Biochemist: What are the two sequences?

Structural biologist: The target is an arthropod methenyltetrahydrofolate cyclohydrolase, possibly just one domain of it: MAAKVISGTEVARSIENDLRQQVSEMRRLSASFQPRMAIVQVGGREDSNVYIRMKLKAAENIGILAEHIKLPRDCTQPELLTKLAALNDSPLVHGIIVQMPVDSIHSMDAHLITDAVSPQKDIDGYNDHD

The starting binder is a nanobody, numbered sequentially along its chain: QVQLVESGGGSVQAGGSLRLSCAASGVIFITYEMGWFRQAPGKQREFVAAITGRSGKAYYADSVKGRFTITRDNAKNTMYLQMDSLKPEDTAVYYCNADYAGGLSSGEKYWGQGTQVTVSS

Co-folded model of the target and the binder:
Amino acid sequence: MAAKVISGTEVARSIENDLRQQVSEMRRLSASFQPRMAIVQVGGREDSNVYIRMKLKAAENIGILAEHIKLPRDCTQPELLTKLAALNDSPLVHGIIVQMPVDSIHSMDAHLITDAVSPQKDIDGYNDHD
Amino acid sequence: QVQLVESGGGSVQAGGSLRLSCAASGVIFITYEMGWFRQAPGKQREFVAAITGRSGKAYYADSVKGRFTITRDNAKNTMYLQMDSLKPEDTAVYYCNADYAGGLSSGEKYWGQGTQVTVSS
């Protein structure tokens, strides 16, 4: 295979276009088909809010229902892990993004948190499970 | 008309055991993350344990790990908290919580009325 050197932005747009076409076709085949994703945020950092709005818009553009799940700043690590496990477990949720960094008054292990997302649902690619 | 009804609270000596139950009605139980929180007099409500619906994965606060076991029986729409090696510090009102595990609309959280647990030294 010849190597293709393109920008990260061009790769992202190519993937987005492919996904939009795939989603549109699957919805034509089944009216009940609705891809869904969750963006989990702990706290409310302003810079994270901008990034989340961009992700929500991108999901809308490709026909994905995106839900912004806000957890308070006093959320503990077991509570966050429980929410992620529940999202992994749900047949209604097809993708999960944990907005990093977490904005909590409690110390949290970023690697443990990002690794808690099922590889099959990990949109941002934070975990290394392959 | 979702209802969560806790039972099994009471008084026990330190080192003893209690089993709390939370019966749920008006929901598709397996779609809910179930949990226990507690609140002692003069303290903030704190997370104790939670269990996912379909896979049954359990998570615990550090203060109760190894002593408490959360389980659920999806056929009976009931969640349990087995509390062993109880300490006076475990004295609190224990609340059952149901949180919709779909994650797509975070507004569906339900709470029980609470059950008192008292551990005397």

All structures and binding effects here are computed, not measured.

Biochemist: Where does the nanobody sit?

Structural biologist: On a target helix spanning P78 to D89, the following loop from S90 to V93, and strand residues including R36 and E67. The binder's framework F47 rests on P78 and E79, CDR1 meets T82, and CDR2 lies along the helix as far as D89. CDR3 reaches K83 and R36.

Biochemist: The first design mutates the binder from S to T at position 55, G to L at 103 and L to R at 104. What happens?

Structural biologist: It gives a large predicted loss. In the start, S55 hydrogen-bonds to the target's D89, G103 grazes E67, I69 and L87, and L104 rests against R36. An arginine beside R36 might be repelled, but the mutant has no reliable pose to check.

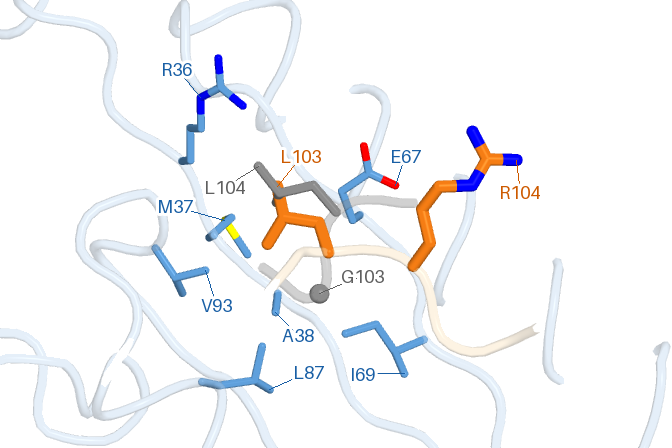
Binder mutations G to L at 103 and L to R at 104 near R36, E67 and L87, with old side chains gray, new ones orange and target residues blue. The close-ups each come from a single predicted structure, whose polar contacts are dashed; the description keeps to bonds found in a majority of the models.

Biochemist: What about E to H at 33, S to H at 55 and D to L at 99?

Structural biologist: That is predicted to bind far more weakly, and its placement is uncertain. E33 originally touches the target's T82, S55 bonds to D89, and D99 forms a salt bridge with K83. Leucine cannot pair with a charge, which may contribute.

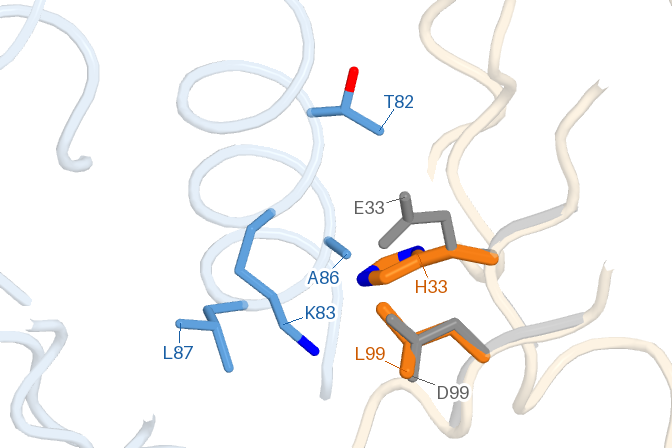
E to H at 33 and D to L at 99, laid onto the earlier pose near the target's T82 and K83.

Biochemist: And R to K at 54, Y to V at 59 and G to D at 102?

Structural biologist: A much poorer predicted binder, with no dependable pose. The binder's R54 normally leans on D89 and P91, Y59 covers L81, T82 and A85, and G102 skims L87, S90 and V93. Valine is probably too short to replace the ring, and aspartate brings charge to a partly nonpolar spot.

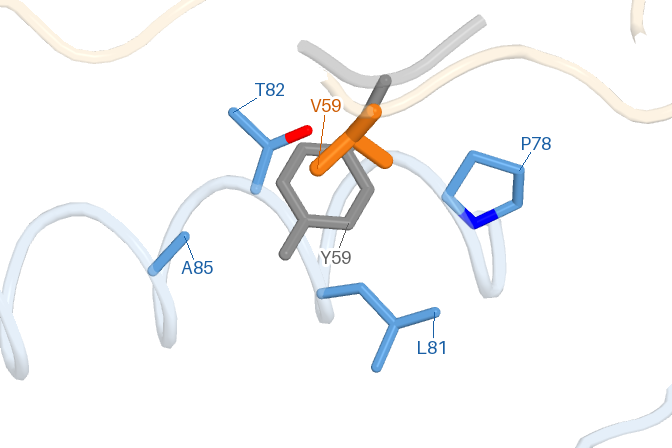
Y to V at 59 beside the target's L81, T82 and A85.

Biochemist: Next is A to Q at 50, A to I at 101 and L to K at 104.

Structural biologist: The combination is computed to be strongly unfavorable. The binder's A50 sits against T82 and A101 just reaches A86, L87 and S90, so larger side chains could crowd the helix. Lysine also puts positive charge near R36. Without a trustworthy pose, these remain guesses.

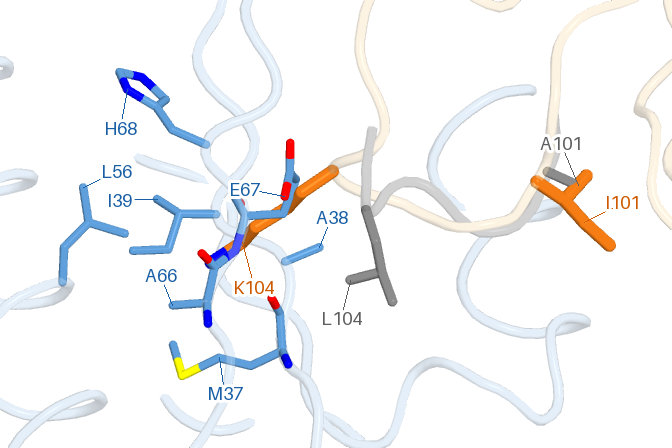
A to I at 101 and L to K at 104, laid onto the earlier pose, with the target's M37, A66 and E67.

Biochemist: Suppose A to Q at 50 comes with T to I at 52 and G to N at 53?

Structural biologist: The predicted loss is large, and the binder finds no clear placement. These CDR2 residues start out along the target helix, A50 at T82, T52 at A85 and A86, and G53 just reaching D89. Enlarging them together may leave too little room.

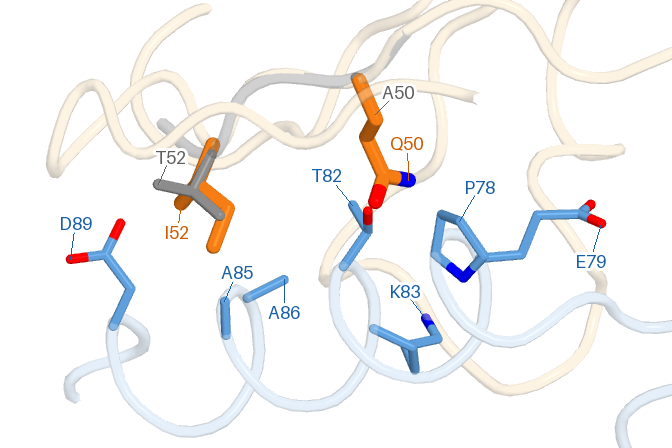
T to I at 52 and A to Q at 50, laid onto the earlier pose by the target's T82, A85 and A86.

Biochemist: How about I to T at 28, E to T at 33 and E to Y at 108?

Structural biologist: That brings a large predicted gain and becomes the running best. Binder positions 28 and 108 make no lasting contact before or after, and T33 only brushes T82 and A86, whereas E33 pressed on T82. Those contacts don't explain the gain. Removing glutamates may help near a helix carrying E79 and D89, but no mutation is tested alone.

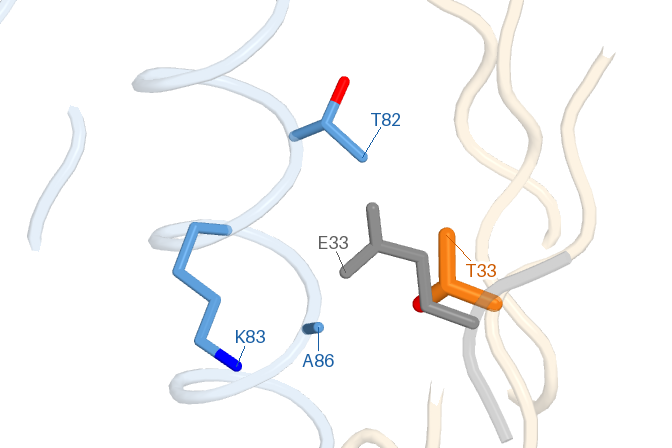
E to T at 33 near the target's T82, K83 and A86.

Biochemist: On that background, what about Y to R at 59, Y to N at 100 and L to V at 104?

Structural biologist: It is predicted to bind much more weakly. R59 keeps the target's L81 but gives up T82 and A85. N100 loses light contact with K83 and L92, and V104 leaves R36 and E67, both touched by leucine in the running best. G53 and R54 gain backbone hydrogen bonds to D89 as T52 loses its bond there, apparently too little to offset the lost packing.

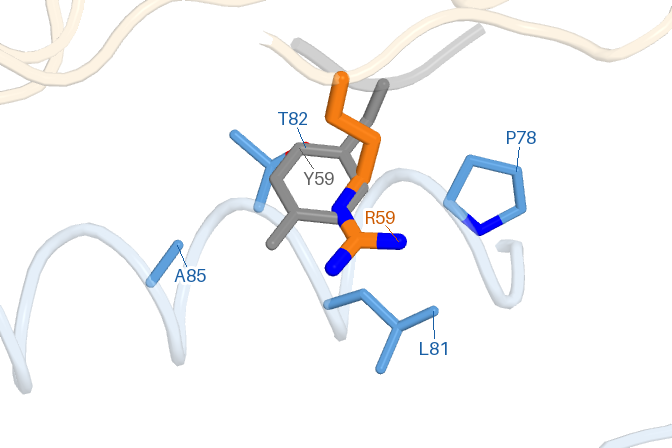
Y to R at 59 beside the target's L81, T82 and A85.

Biochemist: Then T to S at 52, Y to D at 59 and G to A at 103?

Structural biologist: Strongly unfavorable, as computed, with no credible pose. In the running best, T52 touches A85 and bonds to D89, while G103 lies loosely by E67, S90, L92 and V93. My main suspect is aspartate at 59, a short, charged replacement for a ring covering L81, T82 and A85.

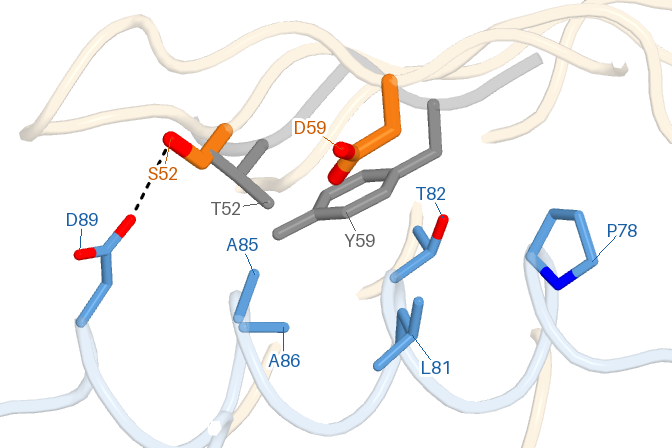
Y to D at 59 and T to S at 52 along the target's L81, T82, A85 and D89.

Biochemist: What do T to V at 52, S to E at 55 and S to T at 106 do?

Structural biologist: They make a poorer predicted binder. V52 contacts A85 and A86 but has no hydroxyl for D89. E55 loses serine's hydrogen bonds to D89, plausibly through charge repulsion. The binder's R54 also comes away from D89 and P91, and position 106 loses a faint contact with E67.

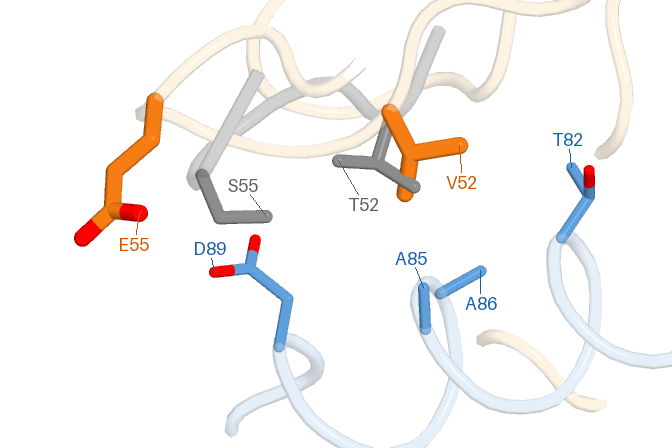
T to V at 52 and S to E at 55 near the target's A85, A86 and D89.

Biochemist: And R to K at 54, Y to M at 59 and L to I at 104?

Structural biologist: A predicted loss. K54 makes a backbone hydrogen bond to D89 but lacks arginine's packing on D89 and P91. M59 retains only T82, suggesting that a flexible chain covers the helix less well than a ring. I104 keeps leucine's contacts with R36 and E67.

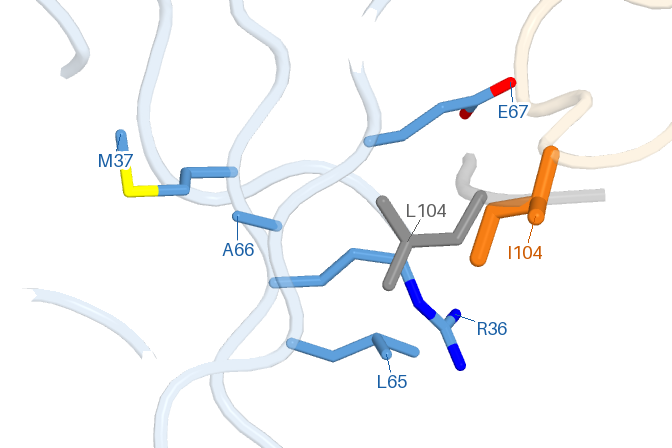
L to I at 104 by the target's R36 and E67.

Biochemist: What about R to Q at 54, S to N at 55 and A to T at 101?

Structural biologist: This design is predicted to bind more weakly. Q54 stays on D89 but loses P91, and N55 still hydrogen-bonds to D89 but lacks the backbone bond. T101 touches A86 just as alanine does, so the cost probably lies in CDR2.

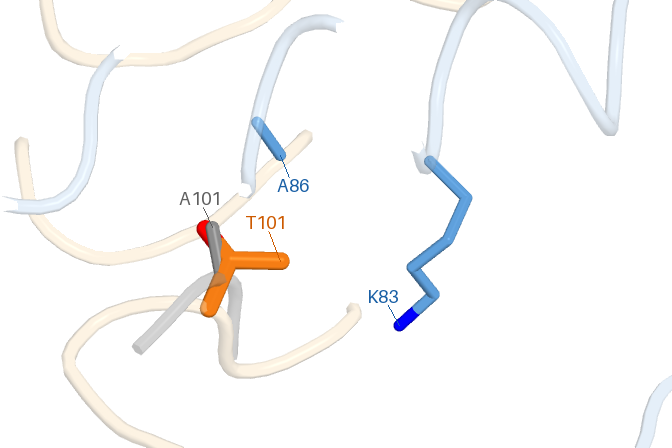
A to T at 101 near the target's K83 and A86.

Biochemist: Next come I to R at 30, L to I at 104 and Y to N at 108.

Structural biologist: Predicted binding is essentially unchanged, so the running best stays. Binder positions 30 and 108 have no persistent contact either way, and I104 preserves the packing on R36 and E67. This suggests the tyrosine at 108 is dispensable.

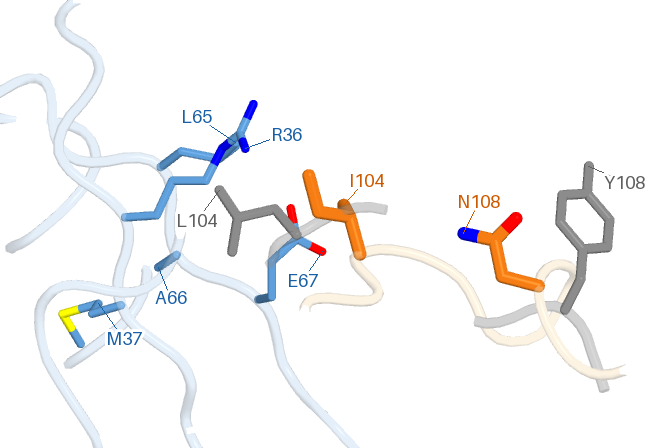
L to I at 104 and Y to N at 108, with the target's R36 and E67.

Biochemist: And S to T at 55, Y to D at 100 and G to T at 102?

Structural biologist: That is computed to be about neutral and isn't carried forward. T55 keeps the backbone bond to D89, with packing replacing the other bond. D100 loses light contact with K83 and L92. T102, where glycine only grazed S90, gains a backbone bond to it and touches L92. The binder's G103 and S105 add backbone bonds to K83, and L104 reaches V93. Gains and losses may cancel.

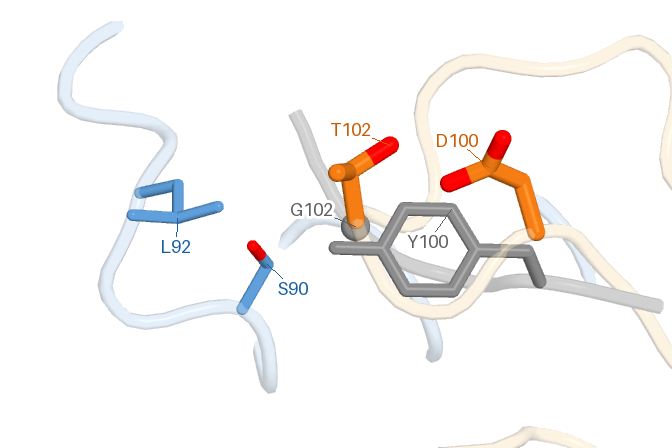
G to T at 102 and Y to D at 100 beside the target's S90 and L92.

Biochemist: How about T to N at 31, K to A at 57 and G to L at 103?

Structural biologist: It is predicted to bind more tightly and becomes the running best. Position 31 stays off the target, and 57 loses a slight contact with A85. Where glycine merely skimmed the surface, L103 nestles against R36, E67, L87 and V93. The binder's Y100 now rests on L92, and R54 adds a backbone bond to D89. Leucine filling a partly hydrophobic hollow is the likeliest cause, though it isn't isolated. The first design also had it, with different companions and background.

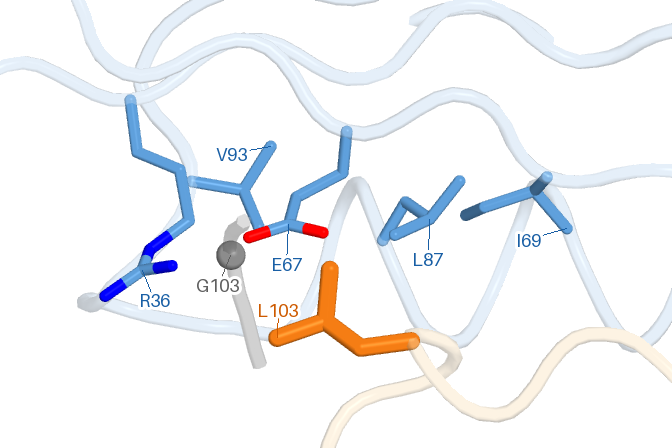
G to L at 103 among the target's R36, E67, L87 and V93, with the two binders superposed.

Biochemist: From there, what about S to R at 55, D to Q at 99 and A to D at 101?

Structural biologist: A large predicted loss. R55 trades serine's hydrogen bonds for a salt bridge with D89, while neutral Q99 loses the bridge to K83. D101 presses a charge against nonpolar A86, which alanine only brushed. R54 also loses its backbone bond to D89, and L103 leaves L87. The new ion pair apparently cannot compensate.

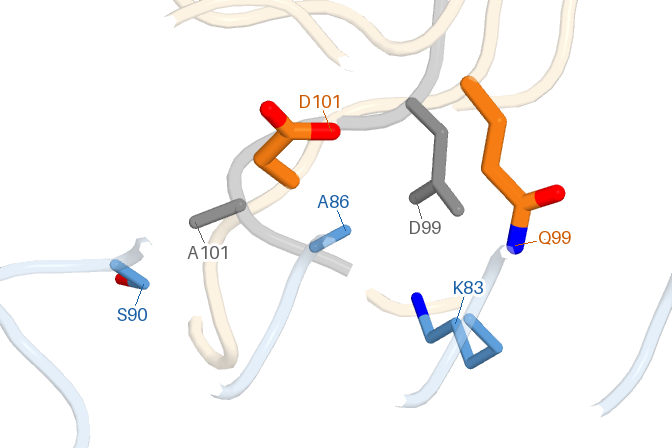
A to D at 101 and D to Q at 99 near the target's K83 and A86.

Biochemist: And T to S at 33, T to S at 52 and Y to L at 108?

Structural biologist: That is a far poorer predicted binder. S33 keeps the faint contacts with T82 and A86, and 108 remains off the target. S52 hydrogen-bonds to D89 but no longer packs on A85. Threonine's methyl may matter, though the contacts hardly explain so large a drop.

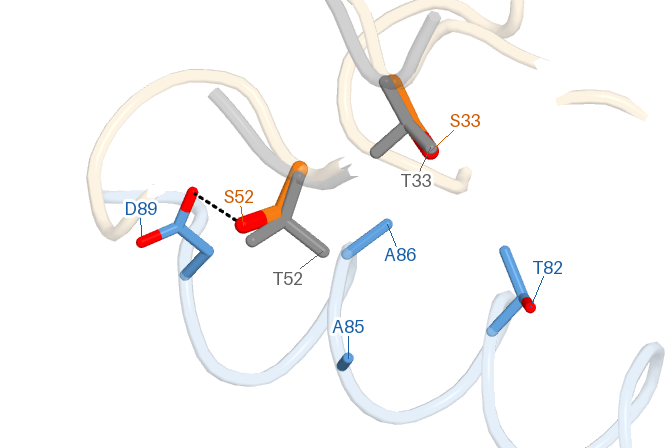
T to S at both 52 and 33 along the target's T82, A85, A86 and D89.

Biochemist: What about A to L at 50, Y to F at 100 and L to F at 103?

Structural biologist: It is computed to be very unfavorable, and the pose is unresolved. In the running best, A50 meets T82, Y100 meets L92 and L103 fills the hollow by L87 and V93. Extra bulk at 50 or 103 may not fit.

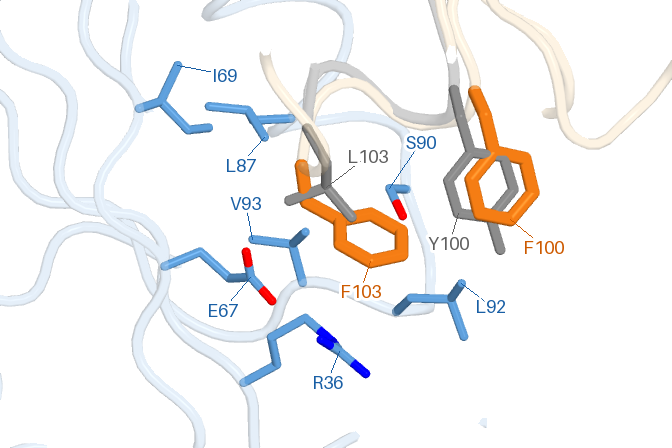
L to F at 103 and Y to F at 100 near the target's R36, L87, L92 and V93.

Biochemist: And A to V at 50, T to I at 52 and S to T at 106?

Structural biologist: It is predicted to bind far more weakly, with no convincing placement. Beforehand, A50 contacts T82, T52 contacts A85 and S106 grazes K70. Every design enlarging position 50 fares this way, suggesting tight space, although each carries other mutations.

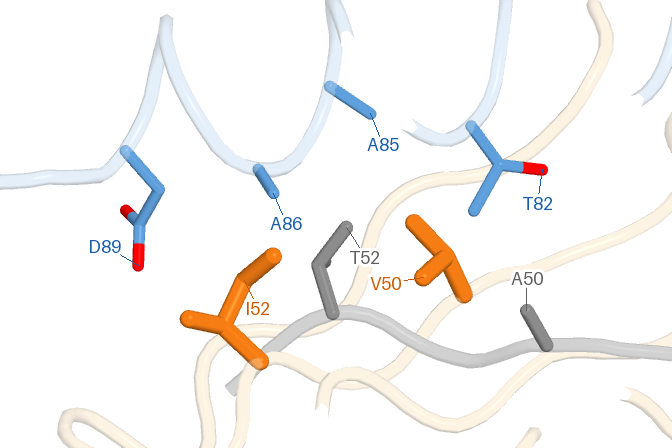
T to I at 52 and A to V at 50 by the target's T82, A85 and A86.

Biochemist: Which design is best overall?

Structural biologist: The one combining I to T at 28, E to T at 33 and E to Y at 108 with T to N at 31, K to A at 57 and G to L at 103. It is a far better predicted binder than the start, with a confidently modelled interface: QVQLVESGGGSVQAGGSLRLSCAASGVTFINYTMGWFRQAPGKQREFVAAITGRSGAAYYADSVKGRFTITRDNAKNTMYLQMDSLKPEDTAVYYCNADYAGLLSSGYKYWGQGTQVTVSS

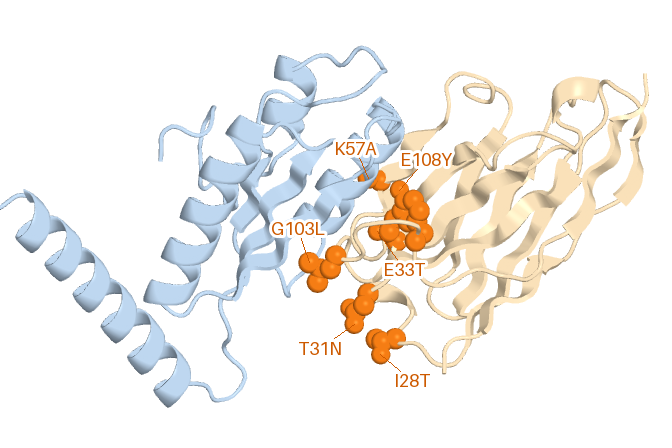
The final complex, with the target pale blue, the binder pale orange and side chains differing from the start as orange spheres.

Biochemist: So what does this target want from a binder?

Structural biologist: The predictions favor aromatic cover on its helix, with the binder's F47 on P78 and E79 and Y59 across L81, T82 and A85. Nearby they favor small residues: alanine at 50 and threonine at 33 and 52. The target's D89 takes backbone hydrogen bonds from positions 53 to 55, with serine or perhaps threonine at 55, while R54 reaches P91. In CDR3, D99 pairs with K83, which also bonds to the backbone at 102 and 104. Y100 covers L92, and leucine at 103 fills the hollow lined by R36, E67, L87 and V93. Leucine or isoleucine suits 104.

Since the mutations come in groups, the warnings are inferences. The predictions disfavor bulk at 50, replacing the ring at 59 or the charge at 99, charged residues at 55, and positive charge at 104 beside the target's R36.